Researcher: The target is a DUF5082 domain-containing protein from Bacillus.

Target sequence: MFGEMLGLSFVKTQLSLKKENLEDLKACKTNLKNIQQEFLESKDKITEPALSSDTWQGSLANKFEFIRDEINTEYQDLKGKQLNEVITKIEDKINTLIDDIDGLKNQITSIEKEIEKQKNKNSHR

Starting minibinder: MSELIKALENILNLFERLKKIAKDEVDYLDEEDGDDGEAFKEFIRRFDRLIDKVKKLLDIIKEE

In silico complex, binder last:
Amino acid sequence: MFGEMLGLSFVKTQLSLKKENLEDLKACKTNLKNIQQEFLESKDKITEPALSSDTWQGSLANKFEFIRDEINTEYQDLKGKQLNEVITKIEDKINTLIDDIDGLKNQITSIEKEIEKQKNKNSHR
Amino acid sequence: MSELIKALENILNLFERLKKIAKDEVDYLDEEDGDDGEAFKEFIRRFDRLIDKVKKLLDIIKEE
């Protein structure tokens, strides 16, 4: 009886921690998708305003445009590839946690049935 | 010129705000070991590089 009740308490604690972690990962995924959407909405801000030849010319203008091109490249990689990789890894962790939670629920059910069997044996019936 | 500076400052503020949100989420996940932890760290490093490049553009403009 005491051994089964200690095991139940441990598994219930693990279940609560896994559920909390699952909700945190779901919130994390949502926040990263919102960042991705804000990137999509700011696409034109990366390339505008254009440098006017009336404003800038020469080696500083060339350096500026080179760096702007590098920013656009890094922005596209971050928005797409990098952010998608992170989101996919979080989705994999969410799926693993869902499976873990299902397993812990099954363990709890099994332990609760064993405790009920022992209660019935000990009830002087 | 001032329009260009304003546009770059607006982009910098946007990227710094988005990085802060992303970093808070990734720091929560950073206790993960292995390939997943490295992927999260690389994502933040790329965010930092993007912000640094915008700062370089602002420095170029402000030298003039």
């Amino acid at each position: 009886m005491f051994g089964e009740m200690l095991g139940l308490s441990f598994v219930k604690t693990q279940l609560s921690l896994k559920k909390e972690n699952l909700e945190d990962l779901k919130a994390c995924k949502t926040n990263l998708k919102n960042i991705q959407q804000e990137f999509l909405e700011s696409k034109d801000k990366i390339t505008e305003p254009a440098l006017s030849s009336d404003t800038w010319q020469g080696s500083l203008a060339n350096k500026f445009e080179f760096i702007r091109d590098e920013i656009n490249t890094e922005y596209q990689d971050l928005k797409g590839k990098q952010l998608n990789e992170v989101i996919t890894k979080i989705e994999d962790k969410i799926n693993t946690l869902i499976d873990d939670i299902d397993g812990l629920k099954n363990q709890i059910t099994s332990i609760e049935k064993e405790i009920e069997k022992q209660k019935n044996k000990n009830s002087h019936r | 010129m001032s329009e260009l500076i304003k546009a770059l400052e607006n982009i910098l503020n946007l990227f710094e705000r988005l990085k802060k949100i992303a970093k808070d989420e990734v720091d929560y996940l950073d206790e993960e070991d292995g390939d997943d932890g490295e992927a999260f760290k690389e994502f933040i490093r790329r965010f930092d590089r993007l912000i640094d490049k915008v700062k370089k553009l602002l420095d170029i403009i402000k030298e003039e």

Modeller: All structures and effects here come from prediction and interface scoring, with none confirmed by experiment.

Researcher: The first round changes the binder's R to E at position 17, E to Q at 25 and L to V at 50. On the target, these respectively form a salt bridge with E38, hydrogen-bond to N31, and rest against I71, E74 and Y75.

Modeller: Predicted binding is far weaker, with no reliable placement of the binder. Charge repulsion at 17 or a shorter side chain at 50 could contribute.

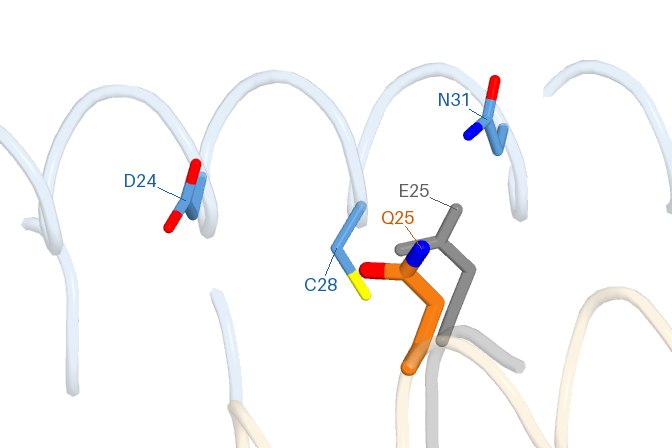
E to Q at 25 near target D24, C28 and N31, overlaid on the earlier pose, with old side chain gray, new orange and target residues blue. Only one of the repeated predictions is pictured each time, with dashes for its possible hydrogen bonds; the text goes by what most predictions agree on, which may be fewer bonds.

Researcher: What about R to I at 17, A to N at 22, Y to W at 28 and L to I at 57? Besides that salt bridge, the originals graze target L32 and I35, hydrogen-bond to D24, and nestle among F64, I67, R68 and I71.

Modeller: This is far inferior by the score. The pose is too uncertain to suggest a cause, and the starting design remains the current lead.

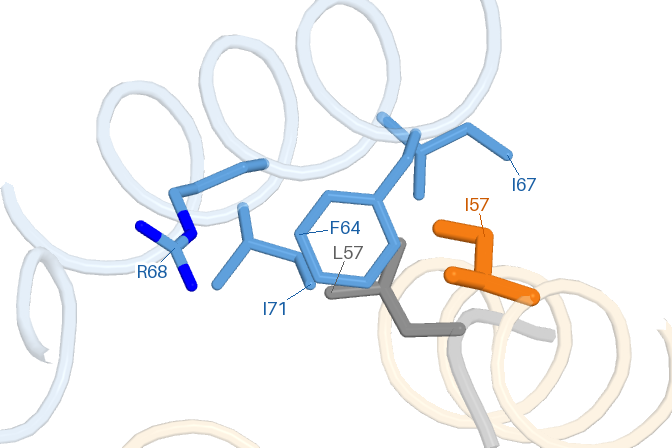
L to I at 57, overlaid on the earlier pose, with target F64, I67, R68 and I71.

Researcher: Next come I to F at 11, L to F at 14, Y to L at 28 and D to P at 30. Position 11 meets target K45, 14 skims E38 and S42, 28 bonds to D24, and 30 has no lasting contact.

Modeller: The result is superior by the score and becomes the current lead. Binder F11 adds target I46, and F14 lies against E38 and F39, while 28 lets go and 30 brushes N21. The rings may bury more surface, though neither is tested alone.

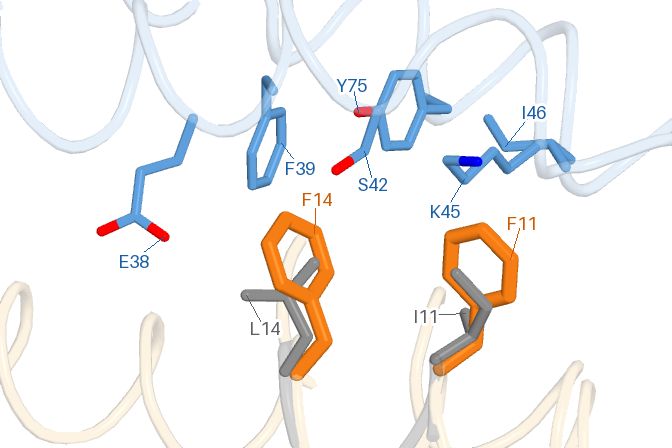
I to F at 11 and L to F at 14, with target E38, F39, K45 and I46.

Researcher: And L to T at 29, D to S at 36, A to T at 39 and F to E at 40? Position 29 touches target L25 and C28, 36 forms salt bridges with K89 and K93, 39 meets K89, and 40 covers V86, I90 and K93.

Modeller: Predicted binding is weaker. Binder S36 disengages, and E40 trades hydrophobic contacts for a salt bridge to target K89, probably poor compensation for uncovering nonpolar surface.

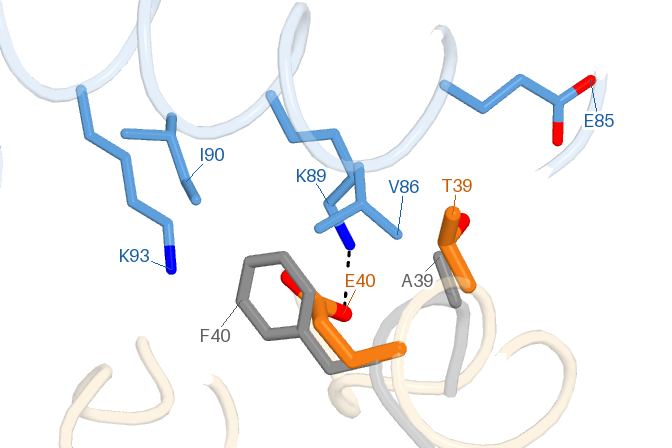
F to E at 40 and A to T at 39, with target V86, K89 and I90.

Researcher: Consider L to K at 8, F to H at 11, E to Q at 42 and F to A at 47. In order, these contact target F64, K45 and I46, Q82 faintly, and F39 and L78.

Modeller: By the score, that is inferior. Binder K8 leaves target F64 to hydrogen-bond with the I46 backbone, and A47 reaches nothing consistently. Lost hydrophobic packing is a plausible cause.

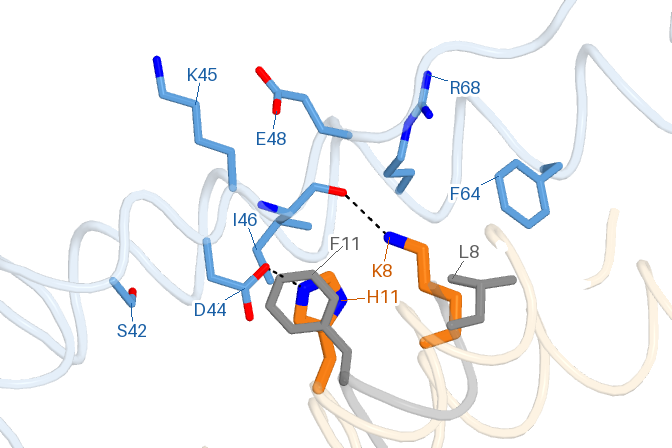
F to H at 11 and L to K at 8, with target D44, I46 and F64.

Researcher: How about L to S at 18, E to Q at 25 and F to L at 40? Position 18 contacts target I35, E38 and F39, 25 touches C28 and bonds to N31, and 40 covers V86, I90 and K93.

Modeller: Predicted binding is far stronger, making this the current lead. Binder S18 keeps only target F39, Q25 retains its hydrogen bond, and both Q25 and L40 reach L32. Smaller side chains and a neutral amide may let the helices settle together, but the credit cannot be divided.

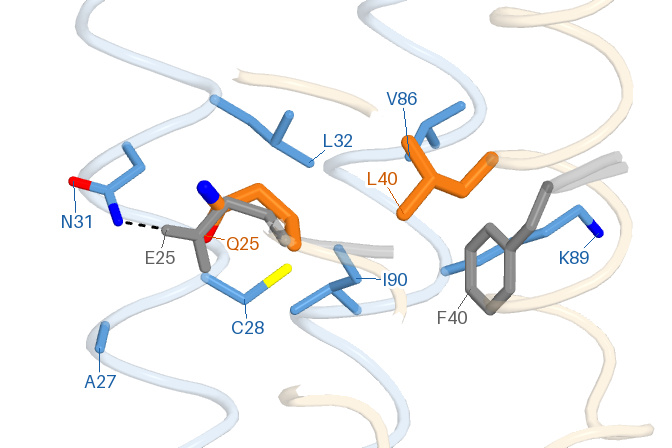
E to Q at 25 and F to L at 40, with target N31, L32 and V86.

Researcher: What does R to I at 17 do alone? The arginine pairs with target E38.

Modeller: The score is essentially unchanged, and the current lead stays. Isoleucine makes no stable contact, so that salt bridge seems dispensable.

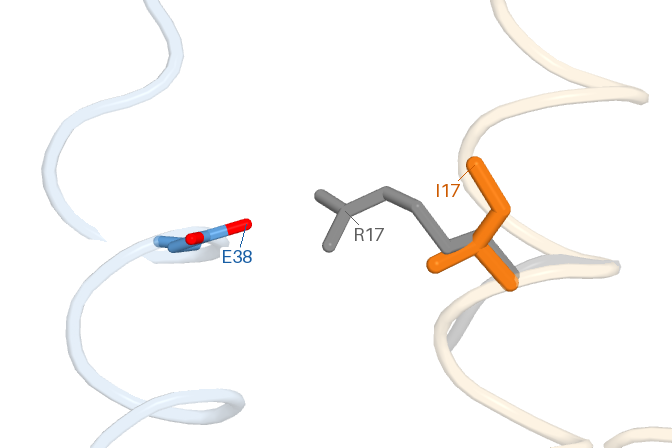
R to I at 17, with target E38.

Researcher: Now take D to Q at 35, D to P at 36, K to L at 53 and E to W at 64. The aspartates sit by target K89 and K93, 53 forms a salt bridge with E70, and 64 touches W56 and L60.

Modeller: The variant is far inferior by the score, although 53 gains target I67 and 64 gains A61. The salt bridge at 53 goes, and 36 keeps only K89. Proline might also disturb the start of the second helix.

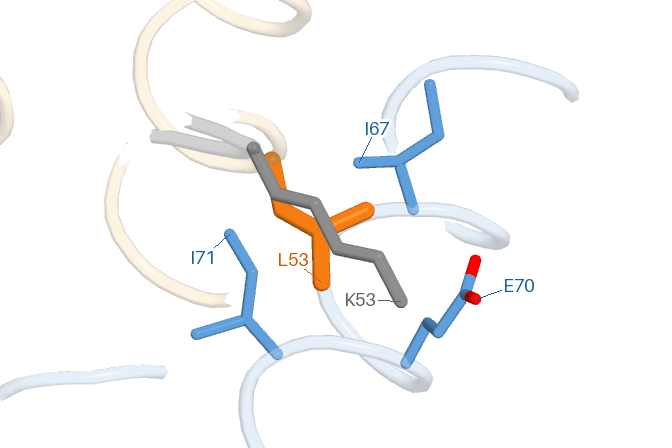
K to L at 53, with target I67, E70 and I71.

Researcher: What about just Q to F at 25? Glutamine contacts target C28 and L32 and hydrogen-bonds to N31.

Modeller: Predicted binding is weaker. The ring reaches target V86 and I90 but abandons N31, suggesting that polar pairing is worth more here than bulk.

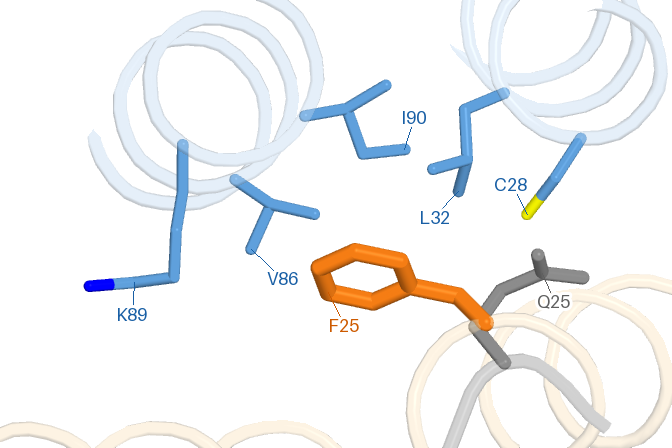
Q to F at 25, with the old binder overlaid on the new pose and target C28, L32, V86 and I90.

Researcher: And S to A at 18, L to Y at 28 and D to A at 36? Position 18 touches target F39, 28 now spans D24, A27 and C28, and 36 meets K89, I90 and K93.

Modeller: This comes out inferior by the score. Position 18 holds its contact, but 28 keeps only target D24 and 36 loses K93. Either loss could matter.

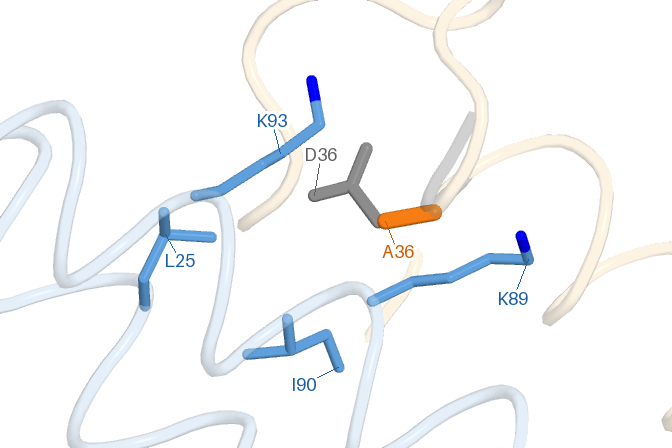
D to A at 36, with target K89, I90 and K93.

Researcher: Suppose we combine F to V at 15, D to Q at 36, R to V at 46 and V to K at 54. Position 15 touches target Y75, 36 lies by K89 and K93, 46 forms a salt bridge with D77, and 54 meets I71.

Modeller: Predicted binding is much weaker, and no dependable pose emerges. Lysine facing hydrophobic target I71 is one possible problem.

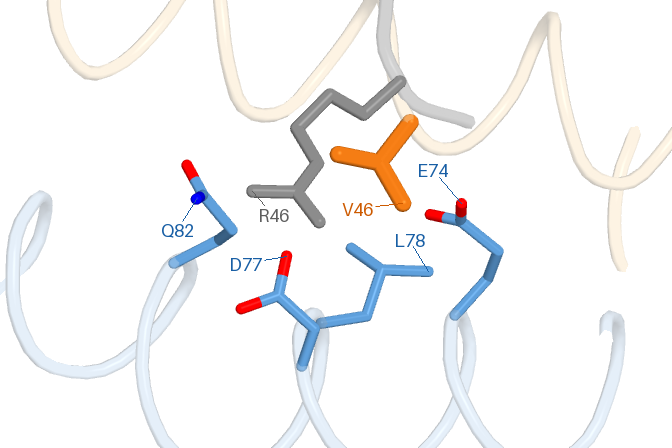
R to V at 46, with target D77, L78 and Q82.

Researcher: What of L to M at 29? This loop leucine only grazes target L25 and C28.

Modeller: It is far inferior by the score. Methionine settles against target L25, while binder E31 loses its salt bridge to target K93. The loop may shift, but the contacts hardly explain so large a drop.

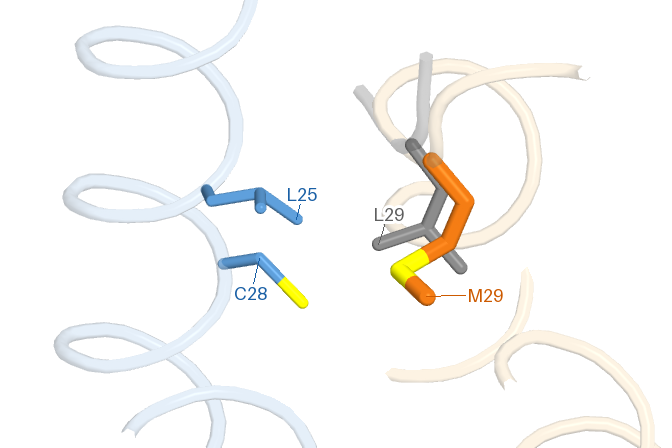
L to M at 29, with target L25 and C28.

Researcher: Next is I to K at 21, where the first helix rests on target I35.

Modeller: Predicted binding is stronger, and this becomes the current lead. Lysine retains target I35 and takes over the E38 salt bridge from binder R17. Its hydrocarbon stem and charged tip probably suit these adjacent nonpolar and acidic residues.

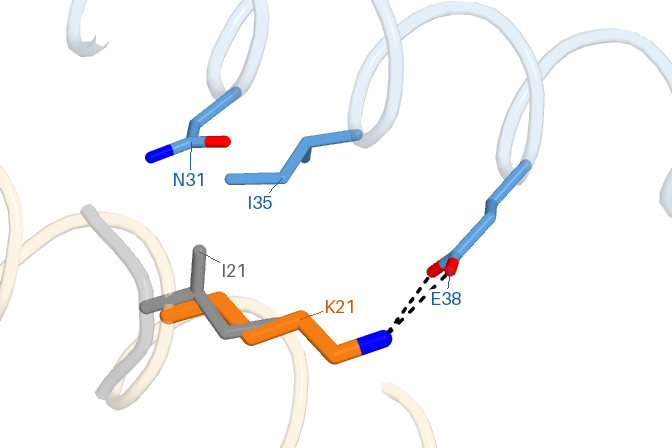
I to K at 21, with target N31, I35 and E38.

Researcher: How do F to K at 11, Q to T at 25, A to P at 39 and I to W at 60 fare? The originals respectively contact target D44 through I46, the N31 patch, V86 and K89, and W56 and L60.

Modeller: They are far inferior by the score, with no trustworthy pose. Proline could distort the helix, and threonine may fall short of target N31.

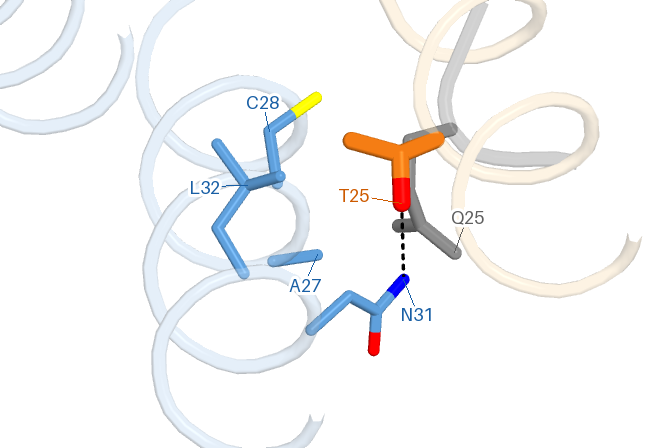
Q to T at 25, with target C28, N31 and L32.

Researcher: Consider L to W at 29, D to Y at 36 and L to V at 57. Position 29 skims target L25 and C28, 36 now forms a salt bridge with K93, and 57 sits among F64, I67, R68 and I71.

Modeller: Predicted binding is much weaker. Both new rings contact target L25, but the salt bridge disappears and 57 loses R68. The rings may crowd the binder's loop, since its L28 and P30 also lose contacts.

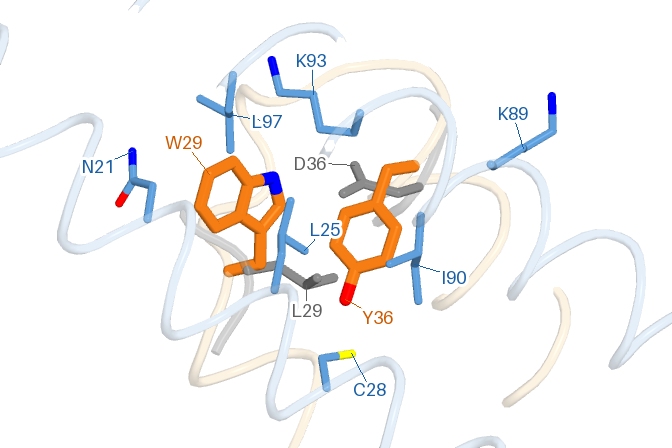
D to Y at 36 and L to W at 29, with target N21, L25, I90 and K93.

Researcher: And L to I at 4, D to N at 36 and I to R at 60? These touch target P49 and F64, K89 through K93, and W56 and L60, respectively.

Modeller: The score marks this as far inferior. Position 4 swaps target F64 for L51, 36 loses its salt bridge, and 60 puts positive charge near K63. Poorer charge matching likely contributes.

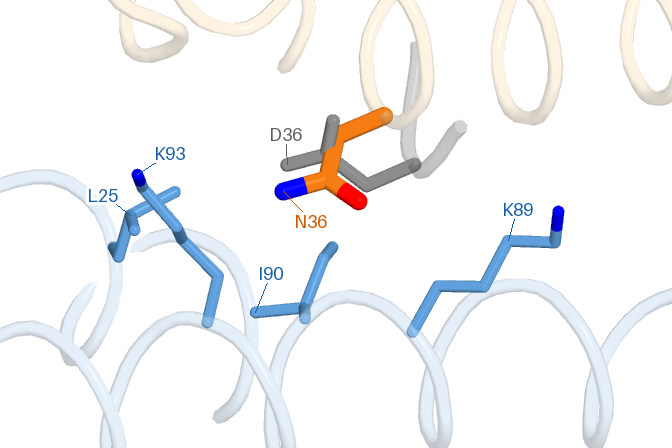
D to N at 36, with target K89, I90 and K93.

Researcher: What about F to Y at 47, L to Q at 50 and K to E at 53? Position 47 contacts target F39 and L78, 50 rests on I71, E74 and Y75, and 53 pairs with E70.

Modeller: Predicted binding is weaker. Position 47 loses target L78, 50 loses Y75 while hydrogen-bonding to the I71 backbone, and the E70 salt bridge goes. Added polarity and reversed charge seem ill suited here.

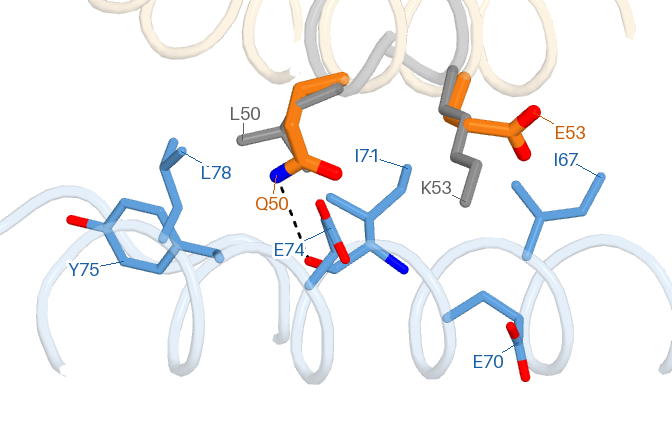
L to Q at 50 and K to E at 53, with target E70, I71 and Y75.

Researcher: Then there are F to M at 15, P to S at 30 and L to S at 50. Positions 15 and 50 share target Y75, while 30 touches N21 and L25.

Modeller: That is far inferior by the score. Position 15 only brushes target Y75, 30 detaches, and 50 retains just a hydrogen bond to E74, which probably cannot replace leucine's packing.

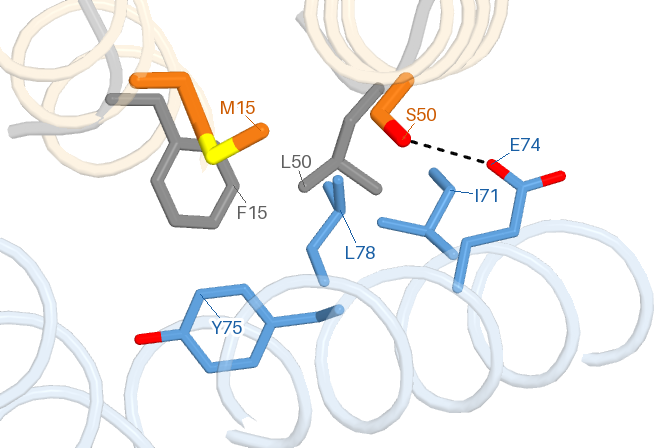
L to S at 50 and F to M at 15, with target I71, E74 and Y75.

Researcher: Which design is best overall?

Modeller: The current lead, carrying F11, F14, S18, K21, Q25, L28, P30 and L40. It is far superior to the start by the score, with a confidently predicted interface.

Final sequence: MSELIKALENFLNFFERSKKKAKDQVDLLPEEDGDDGEALKEFIRRFDRLIDKVKKLLDIIKEE

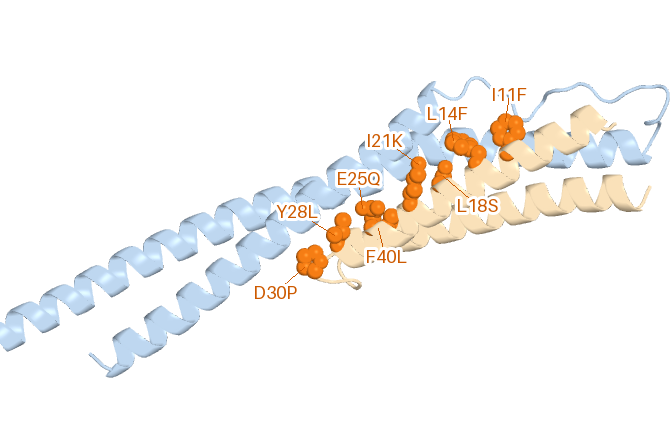
The final complex, with target pale blue, binder pale orange and mutated side chains as orange spheres.

Researcher: What does this target want from a binder?

Modeller: The predictions favor a long hydrophobic face. Binder F11, F14, F15 and F47 cover target I46, F39, Y75 and L78, while L4, L8, L50, V54, L57 and I60 extend across I71, F64 and W56. Smaller S18 and L40 fit alongside. Around this face, they favor binder K21 by target E38, Q25 by N31, D36 by K93 and K53 by E70.

Single mutations support lysine at 21, glutamine over phenylalanine at 25 and leucine over methionine at 29, while arginine at 17 appears optional. The remaining preferences rest on contacts and grouped mutations. With that caution, the predictions favor keeping D36 and avoiding small or polar replacements at 47 and 50, proline in the second helix, and positive charge beside target K63.